Researcher: The target is a rhodanese domain-containing protein, or possibly one domain of it, and the design is a 71-residue minibinder.

Target sequence: MQGGGAAKGDALSDHVIENDNNVDQFGLYNNSLCCLSTSLSHNRTMATNSSKIDQYLEEKRQGLNRVDPRTAFERSQSHDGTVIIDTRPEAYRAAEGAIPGAIIIERNVLEWRLDPTSTANIPEARQPGFAPIIVCNEGYASSLAAQVLKDLGVDRATDLVGGFRAWKAEGLPVELKE

Starting design: QKELSEKEQKKELIKKMEKFFREFSKDLKDSEFEKEFRKVLKRAKKEDNVEFIQAYFNYYMKRYERKKRRR

Where is the site?

Modeller: It spans the target's helical residues Arg70, Phe73, Glu74, Ser76, Gln77 and Glu170, and its loop residues Pro100, Gly171, Leu172, Pro173 and Glu175. The binder meets it mainly with helix 3. All structures and effects here come from computation, not experiment.

Researcher: Would Arg43Ile strengthen how the binder grips the target?

Modeller: No, predicted binding stays roughly where it was. Arg43, in the binder's helix 2, forms a salt bridge with the target's Asp14. Isoleucine makes no steady contact and the pose shifts, so that bridge seems dispensable. The starting sequence remains the working design.

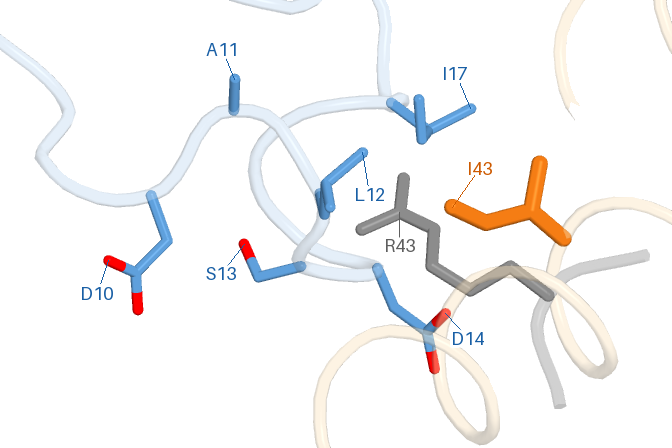
Arg43Ile near the target's Asp14, with the old side chain gray, the new one orange and target residues blue. Here and below, any dashes link polar atoms that lie close in one sampled model; the description keeps to bonds found in a majority of the models.

Researcher: How would you describe the impact of Phe33Lys on binding?

Modeller: Strongly negative, most likely. Phe33, in helix 2, has no steady target contact, yet with lysine the binder cannot be placed reliably. Perhaps the ring supports the binder's own fold.

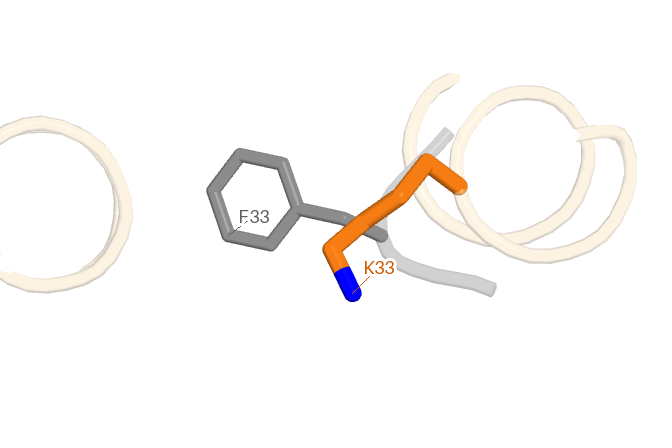
Phe33Lys overlaid on the earlier pose, with no target residue close enough to draw.

Researcher: Tell me whether Glu32Arg affects how the binder binds the target.

Modeller: It seems to: predicted binding weakens sharply. Glu32, also in helix 2, has no steady hold on the target, but reversing its charge leaves the pose uncertain. The contacts don't explain this.

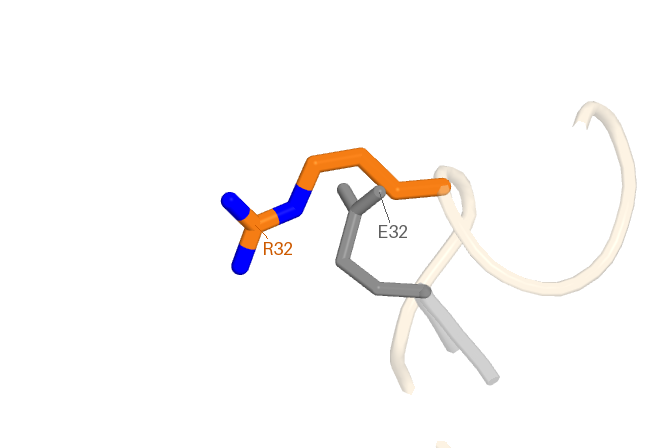
Glu32Arg, with no target residue close enough to draw.

Researcher: What's the binding outcome of Phe52Gln?

Modeller: A large predicted reduction. From helix 3, Phe52 rests against the target's Arg70, Phe73, Glu74 and Leu172. Glutamine yields no dependable pose, probably because a polar amide cannot replace that broad nonpolar face.

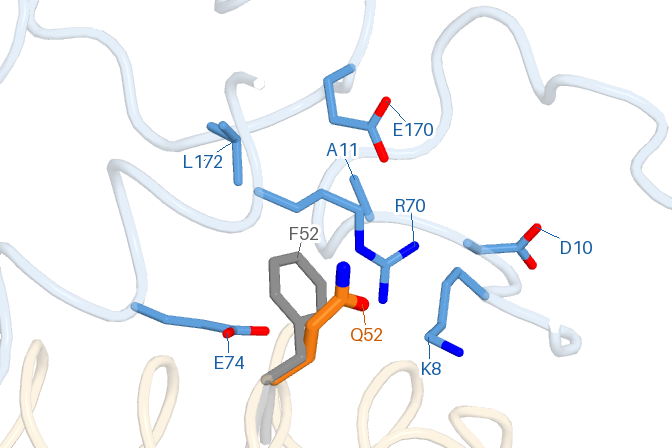
Phe52Gln overlaid on the earlier pose, near the target's Arg70, Glu74 and Leu172.

Researcher: Would Tyr56Gln strengthen the grip?

Modeller: No, it greatly weakens the predicted grip. Tyr56, one turn further along, lies against the target's Phe73 and Pro173 and hydrogen bonds to the backbone of its Gly171. With glutamine no convincing complex emerges, suggesting that hydrogen-bonding ability cannot make up for the ring.

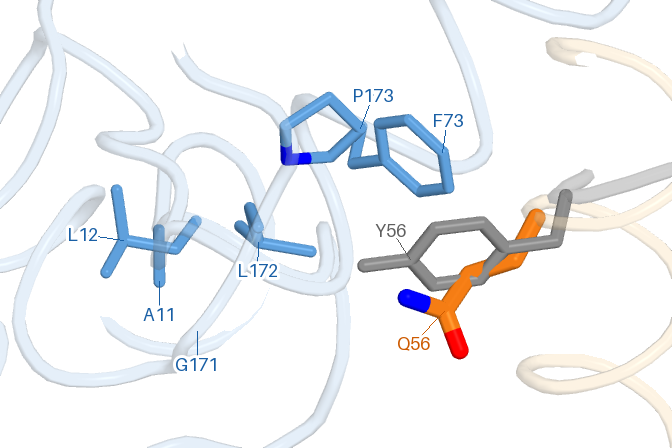
Tyr56Gln near the target's Phe73, Gly171 and Pro173.

Researcher: How would you describe the impact of Glu47Asp?

Modeller: Negative, most likely. Both acids pair with the target's Arg70 from this binder loop. With aspartate the pose shifts, and the binder's Arg43 gains a salt bridge to the target's Glu170. The shorter side chain may keep its partner only at the cost of a poorer overall fit.

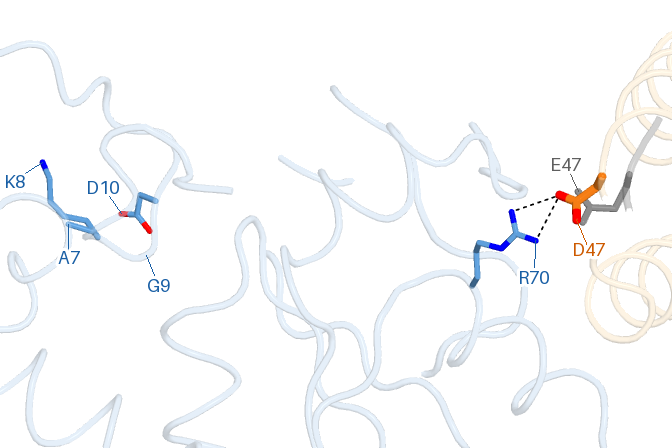
Glu47Asp near the target's Arg70.

Researcher: Tell me whether Lys62Arg affects binding.

Modeller: It seems to: modelled binding weakens. Lys62, in helix 3, only grazes the target's Ser76 and Gln77. Arginine hydrogen bonds to that Gln77, but the pose moves, possibly to accommodate its bulkier tip. An added bond does not guarantee a better interface.

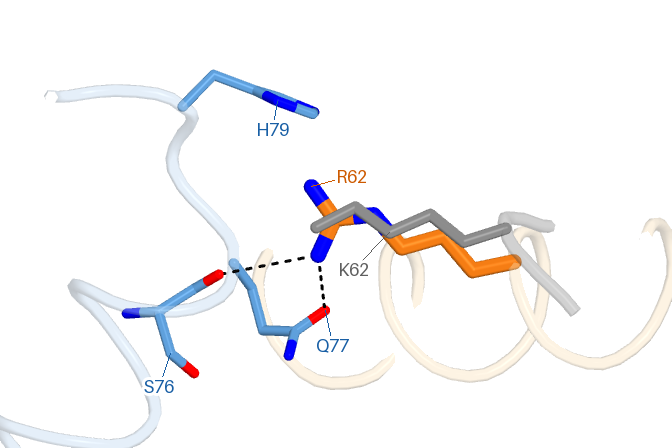
Lys62Arg near the target's Ser76 and Gln77.

Researcher: What's the binding outcome of Phe52Arg?

Modeller: A steep predicted drop, with no trustworthy pose. Arginine is large, but it would put a positive charge where the ring covered the target's Phe73 and Leu172, beside its positive Arg70. Size alone seems insufficient.

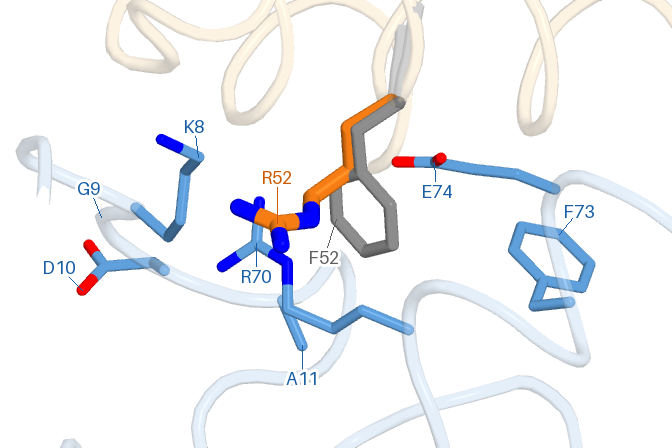
Phe52Arg overlaid on the earlier pose, near the target's Arg70, Phe73 and Glu74.

Researcher: Would Phe52Asn strengthen the grip?

Modeller: No, the expected grip is far weaker, and the binder again finds no settled position. Short, polar asparagine probably cannot cover the same patch. Like glutamine and arginine, it lacks the hydrophobic ring, the likely common cause.

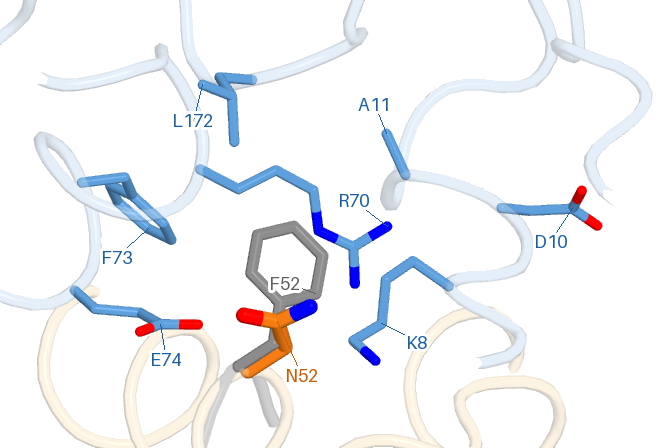
Phe52Asn overlaid on the earlier pose, near the target's Arg70, Phe73 and Leu172.

Researcher: How would you describe the impact of Tyr56Phe?

Modeller: Positive, most likely, and this candidate becomes the working design. Removing the hydroxyl costs the hydrogen bond to the target's Gly171, but the ring now touches its Leu172 as well as Phe73 and Pro173. The pose shifts, and the binder's Arg43 gains a salt bridge to the target's Glu170. That bridge also appears with Glu47Asp, so better nonpolar packing is the likelier explanation.

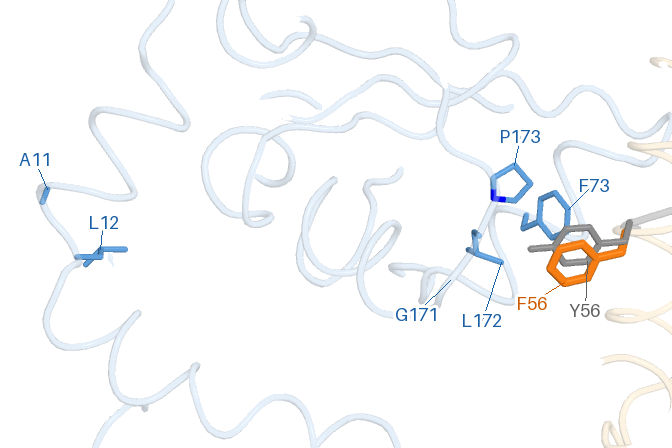
Tyr56Phe near the target's Phe73, Leu172 and Pro173.

Researcher: Tell me whether Glu36Gln affects binding.

Modeller: It seems to: predicted binding weakens greatly. Glu36, in helix 2, makes no steady target contact, yet neutralizing it leaves no reliable pose. The interface offers no explanation.

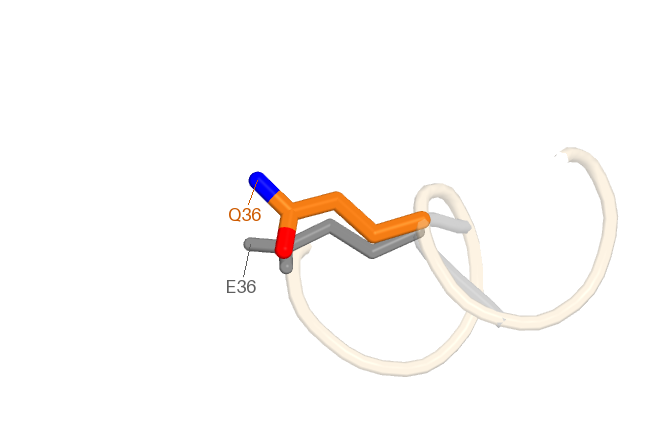
Glu36Gln overlaid on the earlier pose, with no target residue close enough to draw.

Researcher: What's the binding outcome of Glu32Arg, now alongside Phe56?

Modeller: No meaningful predicted shift, so Glu32 stays. Neither side chain has a lasting target contact. The same replacement is very damaging in the starting design, so its effect seems to depend on the rest of the binder.

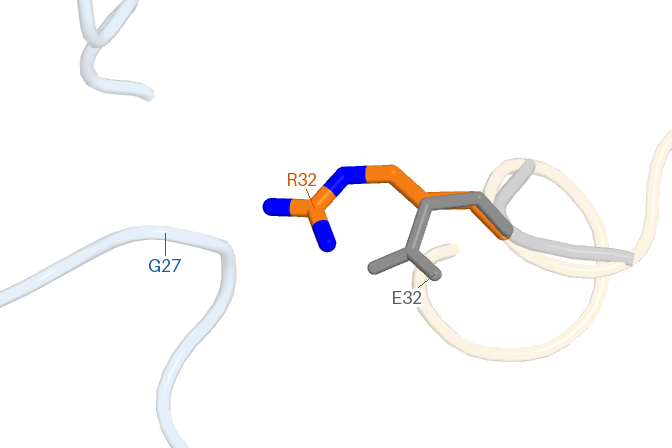
Glu32Arg near the target's Gly27, with the old binder overlaid on the new pose.

Researcher: Would Phe56Trp strengthen the grip?

Modeller: No, computed binding is about level, and Phe56 stays. Tryptophan meets the same target residues: Phe73, Leu172 and Pro173. The binder's Arg43 loses its salt bridge and backbone hydrogen bond to the target's Glu170, but also escapes the like charge of the target's Arg70. Meanwhile the binder's Glu51 comes close to the target's Glu74, another acid. The larger ring seems to fit without net benefit.

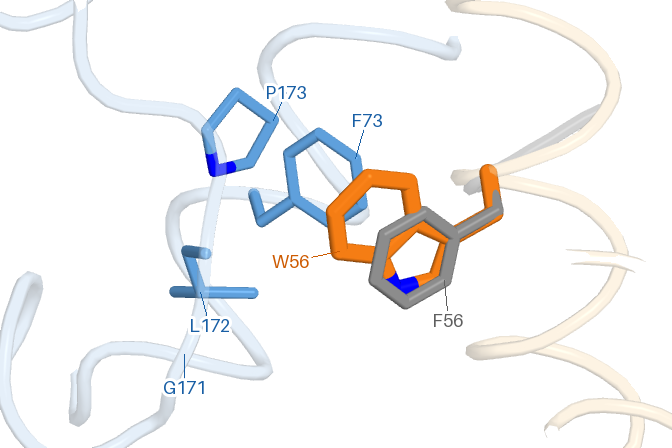
Phe56Trp near the target's Phe73, Leu172 and Pro173, with the old binder overlaid on the new pose.

Researcher: How would you describe the impact of Lys62Leu?

Modeller: Very negative, most likely. Lysine brushes the target's Ser76 and Gln77, while leucine makes no steady contact. Given the arginine result too, this polar edge may suit a slender, charged side chain, though such light contact hardly explains so large a loss.

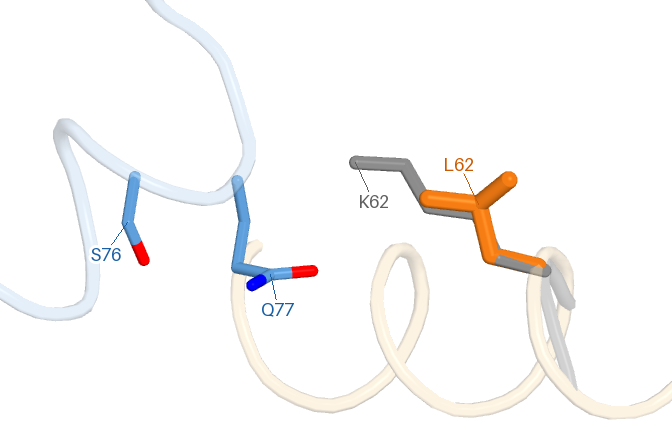
Lys62Leu near the target's Ser76 and Gln77.

Researcher: Tell me whether Glu51Ser affects binding.

Modeller: It seems to: predicted binding improves, and the replacement joins the working design. Both side chains make only glancing contact with the target's Glu74 from helix 3. Serine probably helps by removing a negative charge near that acid.

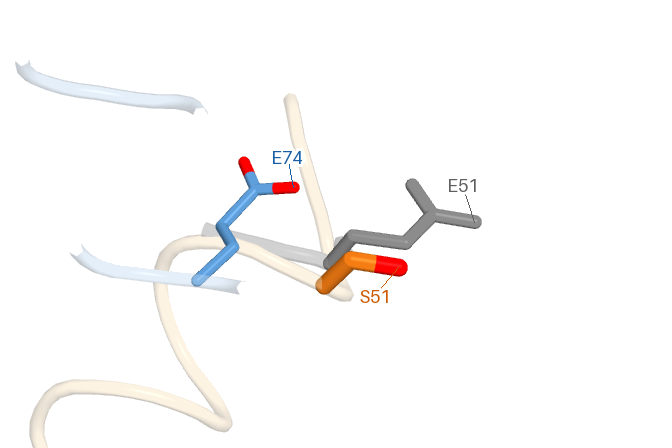
Glu51Ser near the target's Glu74.

Researcher: Which design comes out best overall?

Modeller: The one carrying Tyr56Phe and Glu51Ser. It is predicted to bind far better than the start, with a confidently modelled interface.

Final design: QKELSEKEQKKELIKKMEKFFREFSKDLKDSEFEKEFRKVLKRAKKEDNVSFIQAFFNYYMKRYERKKRRR

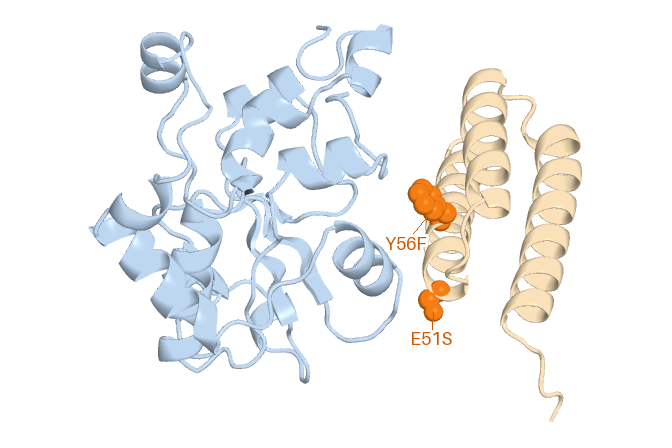
The final complex, with the target pale blue, the binder pale orange and the side chains that differ from the start as orange spheres.

Researcher: What does this target want from a binder?

Modeller: The predictions favor an aromatic face on helix 3 around the target's Phe73. Phenylalanine suits binder position 52, and phenylalanine or tryptophan suits 56, over the target's Leu172 and Pro173. The binder's Ala55 and Tyr59 extend that packing, and Asn58 hydrogen bonds to the backbone of the target's Gln77, though these three are untested.

Around that core, they favor glutamate at 47 for the target's Arg70, neutral serine at 51 near its Glu74, and lysine at 62, which hydrogen bonds to its Gln77 in the final design. The binder's Arg43 pairs with the target's Glu170, but appears replaceable in the starting design.

They disfavor swapping the rings at 52 or 56 for polar, nonaromatic side chains, shortening the acid at 47, and putting arginine or leucine at 62. They also favor keeping the binder's Phe33 and Glu36, although neither steadily touches the target.